Substitutions in a minibinder against an ArsR-family regulator

The target was a DNA-binding transcriptional regulator of the ArsR family, from Actinomycetota.

Target sequence: MSSHSDIALDGCTVRVVDASKVAAVHERMPDPREVHDTAEVFGLLSDPGRLRLLLALLDGEMCVCDLAAVTGQSESATSHALRLLRAHRIVTVRRSGRMAYYRLEDAHVRLLLDVALAHSEHTRPIHPEGAPERADVGRTAGGGAAG

Starting binder sequence: SGNPVMNAAMVLFGAILQEEDYPLAEEFLRIFFENLGLPEELFEEYREELREIFRTKDHKGKKRIRRRLRELAAAQ

Modelled complex:
């Protein structure tokens, strides 16, 4: 059975059960800024409207009007959401004439979105190698051999 | 130190490992390697290690593979 002990953390004495584990976890904790920045990424993804915009962008860049149409949001709300995502370097923009085309910032953003989708659909789809969009064409999700 | 988007992805991987869901963990590896443009031979090595970690319930191995993936992503 565990017993309580007192240890010093951040200038305070605290009562804990497993002192060595608490100390080890405390030592390995990322700094507060890193934790905050990572939590902000999850916060950006927690809004369904923003998430729909990001999911639409998985297949390539889109202008604000088309993103608004796909997500069913006003162009004003869509533009506001995209500016927030751009400020956090989740998306970037390219201008061509009077049009602004948004796209995902980089491969890390794509990775996060793909994993989030795979987890939420947790039916263990088997993706064919090199044919991602093909799985949406009415065949069984995850068709083809596992890799 | 690190990319907060990658950190978020690695938090999800940690959760997948805790749930003992090997098929989803393997899919994470595939998505990870494909999206970062990493070599197929290296993916196969990591997949085999992951399979053994799950088969033997190697808790230290789970922590090790998380750290190695973080390092691999940081080399981008």
């Amino acid at each position: 059975m565990s017993s309580h002990s007192d240890i010093a953390l951040d200038g305070c004495t605290v009562r804990v059960v497993d002192a060595s584990k608490v100390a080890a976890v405390h030592e390995r904790m990322p700094d507060p800024r890193e934790v905050h920045d990572t939590a902000e990424v999850f916060g950006l993804l927690s809004d369904p409207g923003r998430l729909r915009l990001l999911l639409a962008l998985l297949d390539g860049e889109m202008c604000v009007c088309d993103l608004a149409a796909v997500t069913g949001q006003s162009e004003s709300a869509t533009s506001h959401a995209l500016r927030l995502l751009r400020a956090h370097r989740i998306v970037t923009v390219r201008r061509s004439g009077r049009m602004a085309y948004y796209r995902l910032e980089d491969a890390h953003v794509r990775l996060l979105l793909d994993v989030a989708l795979a987890h939420s659909e947790h039916t263990r789809p088997i993706h064919p190698e090199g044919a991602p969009e093909r799985a949406d064409v009415g065949r069984t999700a995850g068709g083809g051999a596992a890799g | 130190s690190g990319n907060p988007v990658m950190n978020a992805a690695m938090v999800l991987f940690g959760a997948i490992l805790q749930e003992e869901d090997y098929p989803l963990a393997e899919e994470f590896l595939r998505i990870f390697f494909e999206n970062l443009g990493l070599p197929e031979e290296l993916f196969e090595e990591y997949r085999e290690e992951l399979r053994e970690i799950f088969r033997t319930k190697d808790h230290k191995g789970k922590k090790r593979i998380r750290r190695r993936l973080r390092e691999l992503a940081a080399a981008q």

All structures and outcomes described here were predicted by computation and have not been verified by measurement.

Round 1. F32→M was made in helix 2 of the binder, where the phenylalanine had rested against target L111. In predicted binding, the substitution was neither a gain nor a loss relative to the starting design, which remained the incumbent. M32 kept the contact with L111, so a long, flexible nonpolar side chain could apparently stand in for the ring.

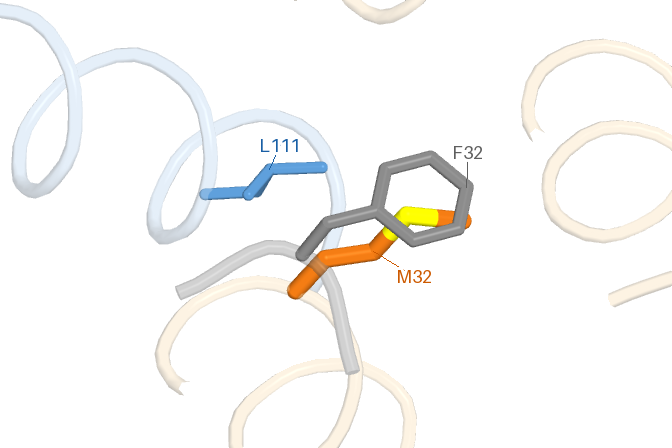
F32→M beside target L111, with the old side chain in gray, the new one in orange and the target in blue. These views use one predicted model apiece and draw its polar contacts as dashes; the description keeps to bonds found in a majority of the models.

Round 2. L36→Y replaced a helix 2 leucine that had only grazed target A107 and H108. With this substitution the binder was predicted to bind better, and the variant became the incumbent. Y36 lay against target A107, H108 and L111 and hydrogen-bonded to H108. Binder N35 traded its hydrogen bond to target D114 for one to the backbone of A107, and binder I31 lost touch with L111. The gain probably came from a ring long enough to reach this patch, with a polar tip suited to the histidine.

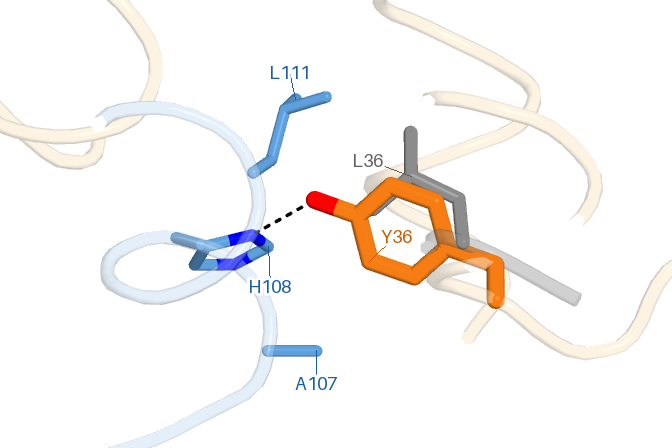
L36→Y with target A107, H108 and L111.

Round 3. A9→Q and V11→I were made together in binder helix 1. A9 had sat against target L111 and L112, and V11 against target F42. The variant's predicted binding was far weaker than the incumbent's, and it was discarded. No reliable bound arrangement emerged. A long, polar glutamine may have fitted poorly against the leucines, but its effect could not be separated from that of the bulkier isoleucine.

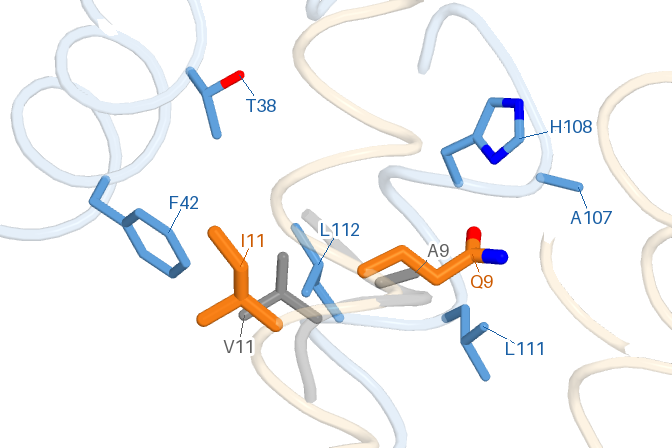
A9→Q and V11→I with target T38, F42, L111, L112 and their neighbors.

Round 4. V11→A and F32→L shortened the binder side chains that met target F42 and L111, respectively. The variant lost much of its predicted affinity and was dropped. Its position on the target was uncertain, leaving no contacts to interpret. Thinning the nonpolar cover in both helices at once may have been too costly, though this round could not apportion the loss.

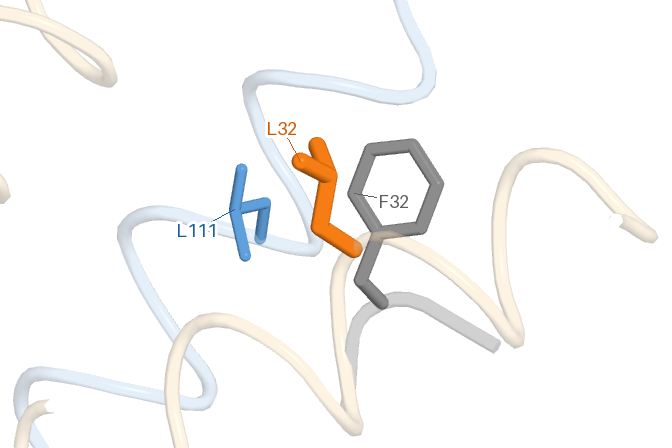
F32→L, one of the paired substitutions, beside target L111.

Round 5. I31→K changed a helix 2 residue that had touched target D114 and V115. In modelled binding this was a large step backward, and the incumbent kept I31. The variant could not be placed on the target with confidence. Although lysine might have paired with D114, the result suggested that a charge was poorly tolerated so close to the nonpolar V115.

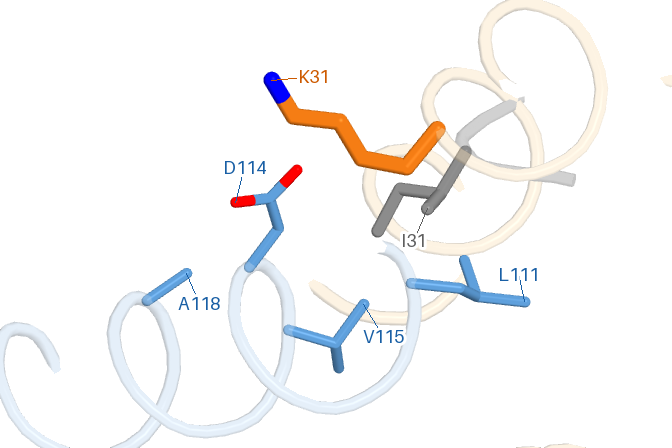
I31→K with target L111, D114, V115 and A118.

Round 6. A8→E altered the helix 1 alanine nestled among target V41, F42 and L112. With glutamate there, the binder was expected to bind far worse, and the substitution was not kept. The prediction gave no dependable complex. A larger, charged side chain probably lacked room in this hydrophobic site, and burying it would have cost the carboxylate its contact with water.

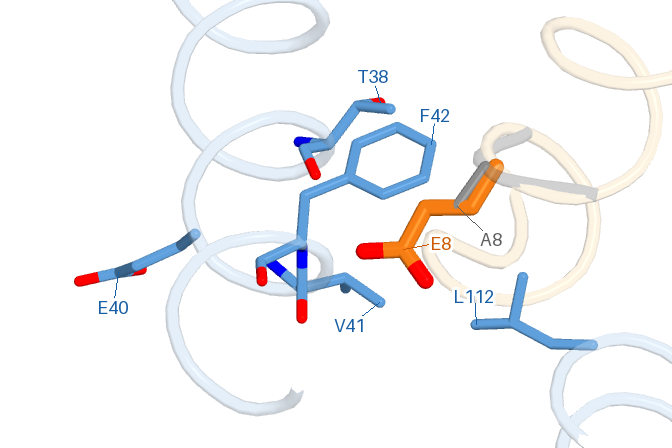
A8→E, superposed on the incumbent's pose, with target T38, E40, V41, F42 and L112.

Round 7. A9→L and L12→D were combined in helix 1. A9 had contacted target L111 and L112, while L12 had contacted target F42, L112 and V115. Computed binding was far weaker than that of the incumbent, which stayed in place. Again the binding mode was unresolved. Crowding at position 9 and a charge on a nonpolar surface at position 12 were both plausible causes, and neither was isolated.

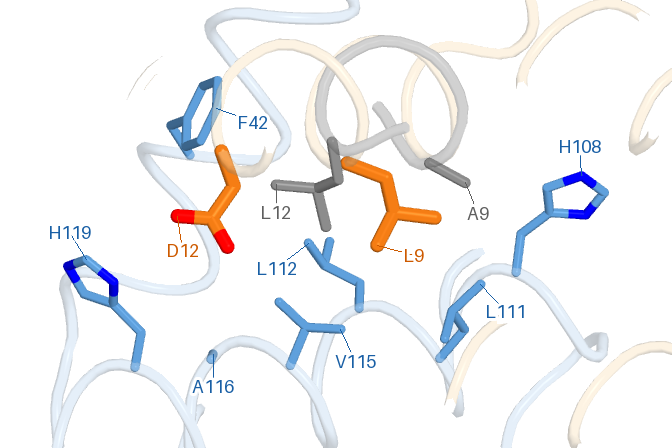
A9→L and L12→D with target F42, L111, L112, V115 and surrounding residues.

Round 8. A9→G removed the binder methyl group that had faced target L111 and L112. The variant lost predicted affinity and was set aside. G9 merely brushed L112. Elsewhere, binder L24 lost contact with target H119, and binder N35 switched its hydrogen bond from the target's A107 backbone back to D114. The methyl probably filled a small space against the leucines, and glycine may also have loosened the helix.

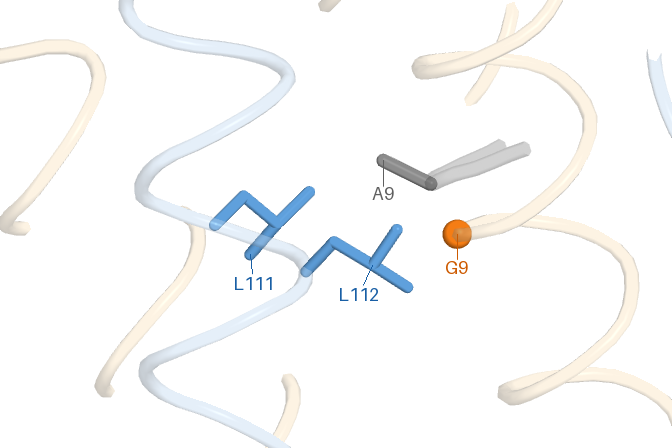
A9→G with target L111 and L112.

Round 9. I16→Y changed a helix 1 residue that had made no consistent contact with the target. In predicted binding it was an improvement, and the variant took over as incumbent. Y16 leaned against target H119 and formed a hydrogen bond with it, while binder L12 lost its contact with target F42. As at position 36, tyrosine seemed to help by spanning the gap to a histidine that the shorter aliphatic residue had not engaged.

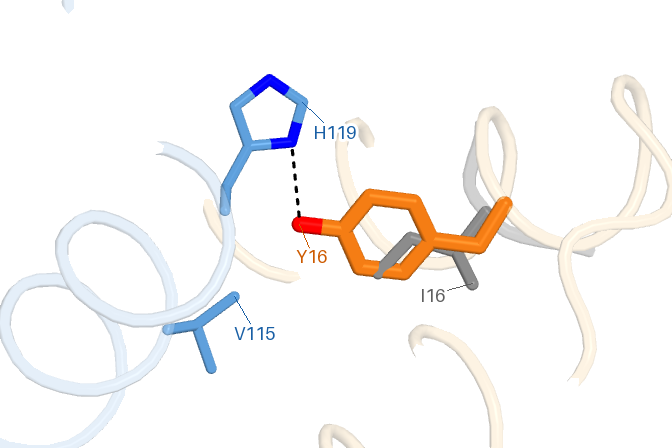
I16→Y with target V115 and H119.

Round 10. L24→I and Y36→N were made together in helix 2. L24 had touched target H119 and H122, and Y36 had covered target A107, H108 and L111, with a hydrogen bond to H108. With both substitutions the binder was predicted to bind far worse, so neither was carried forward. I24 met target A118 and H119 but no longer H122, and N36 scarcely reached H108. Among other shifts, binder Y16 lost its hydrogen bond to H119. Removal of the Y36 ring was a likely contributor, consistent with round 2, but I24 may have shared the cost.

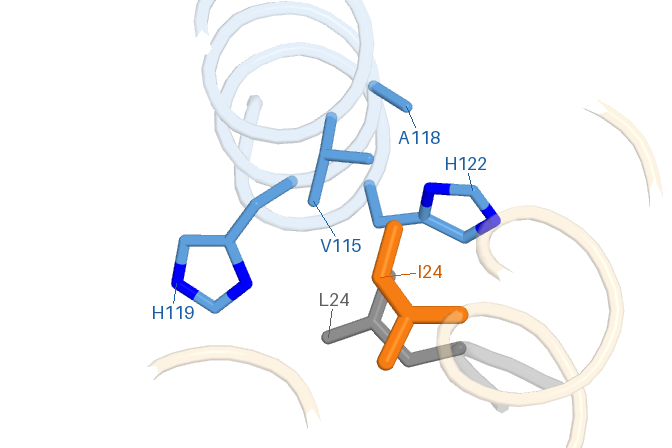
L24→I, one of the paired substitutions, with target V115, A118, H119 and H122.

Round 11. L12→K replaced a helix 1 leucine that by then rested only on target V115. The variant's modelled binding was far weaker than the incumbent's, and it was rejected. K12 touched target V115 and H119. The backbone of binder G2 gained a hydrogen bond to target E34, and binder E27 replaced D21 as the hydrogen-bond partner of target H122. These contacts did not explain the loss, which may have come from placing a charge on a largely nonpolar surface, as the aspartate in round 7 would also have done.

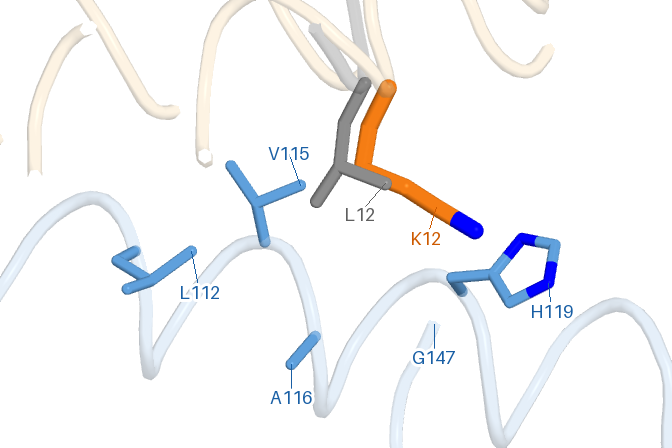
L12→K with target L112, V115, A116, H119 and G147.

Round 12. L12→Y exchanged the same leucine, with its contact to target V115, for an aromatic residue. The variant gained predicted affinity and became the incumbent. Y12 spread across target F42, V115, A116 and H119. Binder M6 lost contact with target L111, binder E27 with target A118, and binder D21 lost its hydrogen bond to target H122. The broad, uncharged ring apparently filled this site well enough to outweigh those losses.

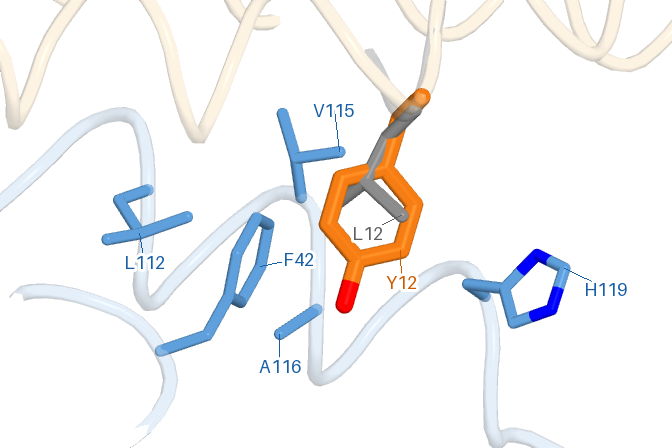
L12→Y with target F42, L112, V115, A116 and H119.

Round 13. F32→L was tried alone, at the helix 2 position that contacted target L111. In computed binding it was a step backward from the incumbent, and F32 stayed. L32 still touched L111, so a change of partners could not account for the result. Since methionine had been tolerated in round 1, the shorter, branched leucine may have fitted less well against the target or within the binder itself.

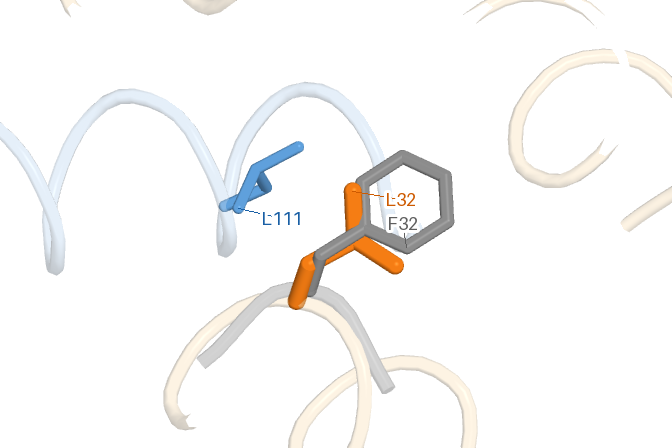
F32→L beside target L111.

Round 14. V11→S in helix 1 was paired with Y36→L in helix 2. V11 had met target F42, and Y36 had lain against target A107, H108 and L111 while hydrogen-bonding to H108. With these substitutions the binder was expected to bind far worse, and the incumbent was unchanged. S11 hardly touched F42 and L36 made no lasting target contact, although binder M6 regained target L111. Undoing the gain of round 2 probably explained part of the drop, and the small, polar serine may have added to it.

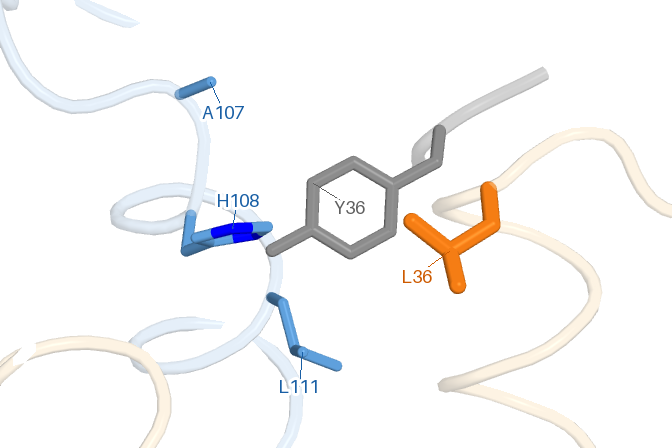
Y36→L, one of the paired substitutions, with target A107, H108 and L111.

Round 15. I31→M changed the helix 2 isoleucine, which in this incumbent touched target V115. Predicted binding was on par with that of the incumbent, so I31 was retained. M31 reached target D114 and A118 as well as V115, without evident benefit. Taken with the lysine of round 5, this suggested that nonpolar character mattered more here than exact shape or reach.

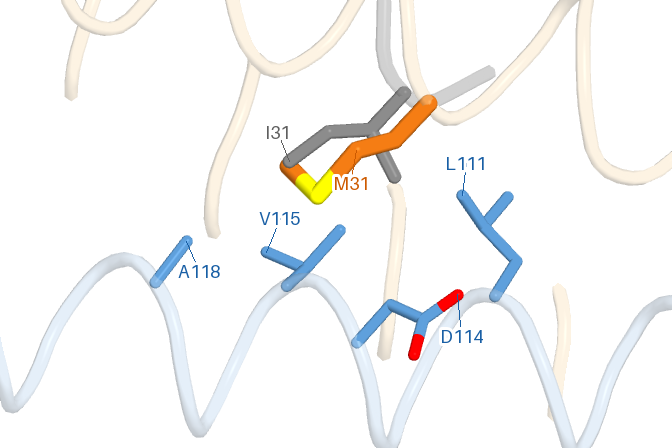
I31→M with target L111, D114, V115 and A118.

Round 16. M6→F in helix 1 was combined with N35→E in helix 2. M6 had touched target H108, while N35 had contacted target R110 and L111 and, in this incumbent, hydrogen-bonded to D114. The variant gained predicted affinity, and both substitutions passed into the new incumbent. F6 lay against H108 and L111, and binder F28 also picked up L111. E35 formed a salt bridge with R110, though it sat close to the like charge of D114. Better cover of L111 and the new ion pair could each have helped, but neither substitution was tested alone.

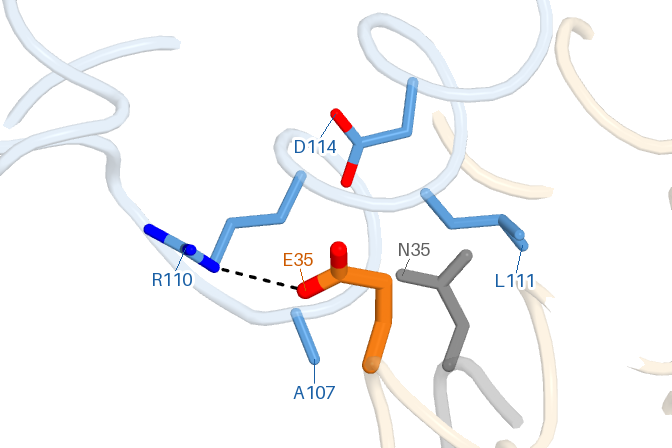
N35→E, one of the paired substitutions, with target A107, R110, L111 and D114.

Round 17. E35→K reversed the charge of the binder residue that had paired with target R110 and sat near target D114. In predicted binding this was a step backward, and E35 was kept. K35 formed a salt bridge with D114 and touched target R110 and L111. Either charge could thus find a partner, but each also had a like charge nearby. Pairing with R110 appeared the better trade, perhaps because lysine was repelled by the arginine it lay against.

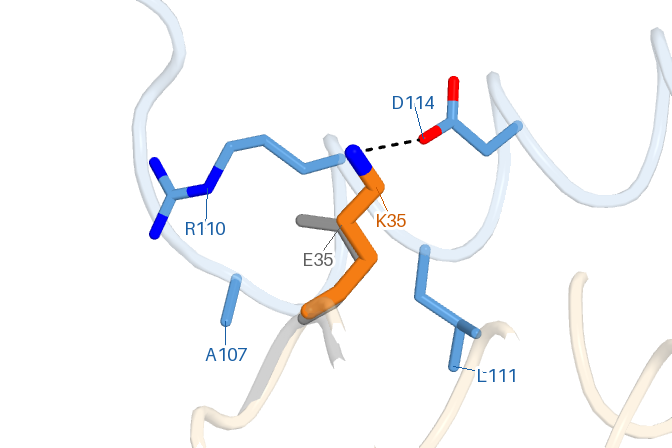
E35→K with target A107, R110, L111 and D114.

The best design overall was the round 16 variant, carrying M6→F, L12→Y, I16→Y, N35→E and L36→Y. It was predicted to bind far better than the starting design, with a confidently modelled interface.

Final binder sequence: SGNPVFNAAMVYFGAYLQEEDYPLAEEFLRIFFEEYGLPEELFEEYREELREIFRTKDHKGKKRIRRRLRELAAAQ

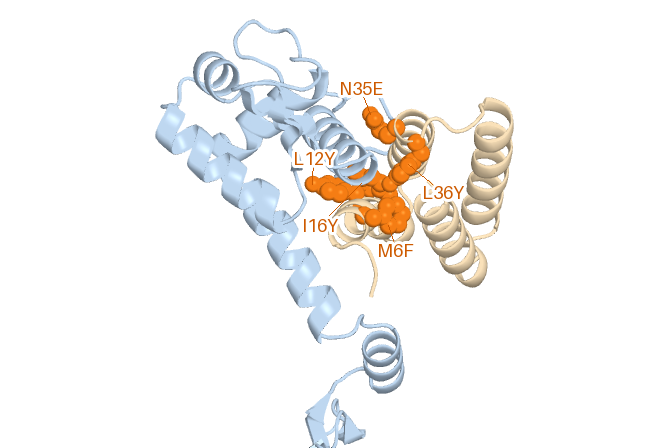
The whole final complex, with the target in pale blue, the binder in pale orange and the side chains that differ from the start as orange spheres.

The predictions favored a binder whose helices covered the target's nonpolar surface at V41, F42, L111, L112 and V115. Alanine suited binder positions 8 and 9, where space seemed tight. Valine at 11 met target F42, though its replacements were only tested in pairs. Position 12 did best with tyrosine, position 31 accepted isoleucine or methionine, and position 32 accepted phenylalanine or methionine. Binder V5 and F28, never varied, and F6, never isolated, completed this hydrophobic face.

Around that face, the predictions favored tyrosines at binder positions 16 and 36, hydrogen-bonded to target H119 and H108, respectively, and glutamate over lysine at 35, paired with target R110. They argued against charges at binder positions 8, 12 and 31, glycine at 9, leucine at 32 and shorter side chains at 36. On the weaker evidence of paired substitutions, they also disfavored enlarging position 9 or shrinking position 11.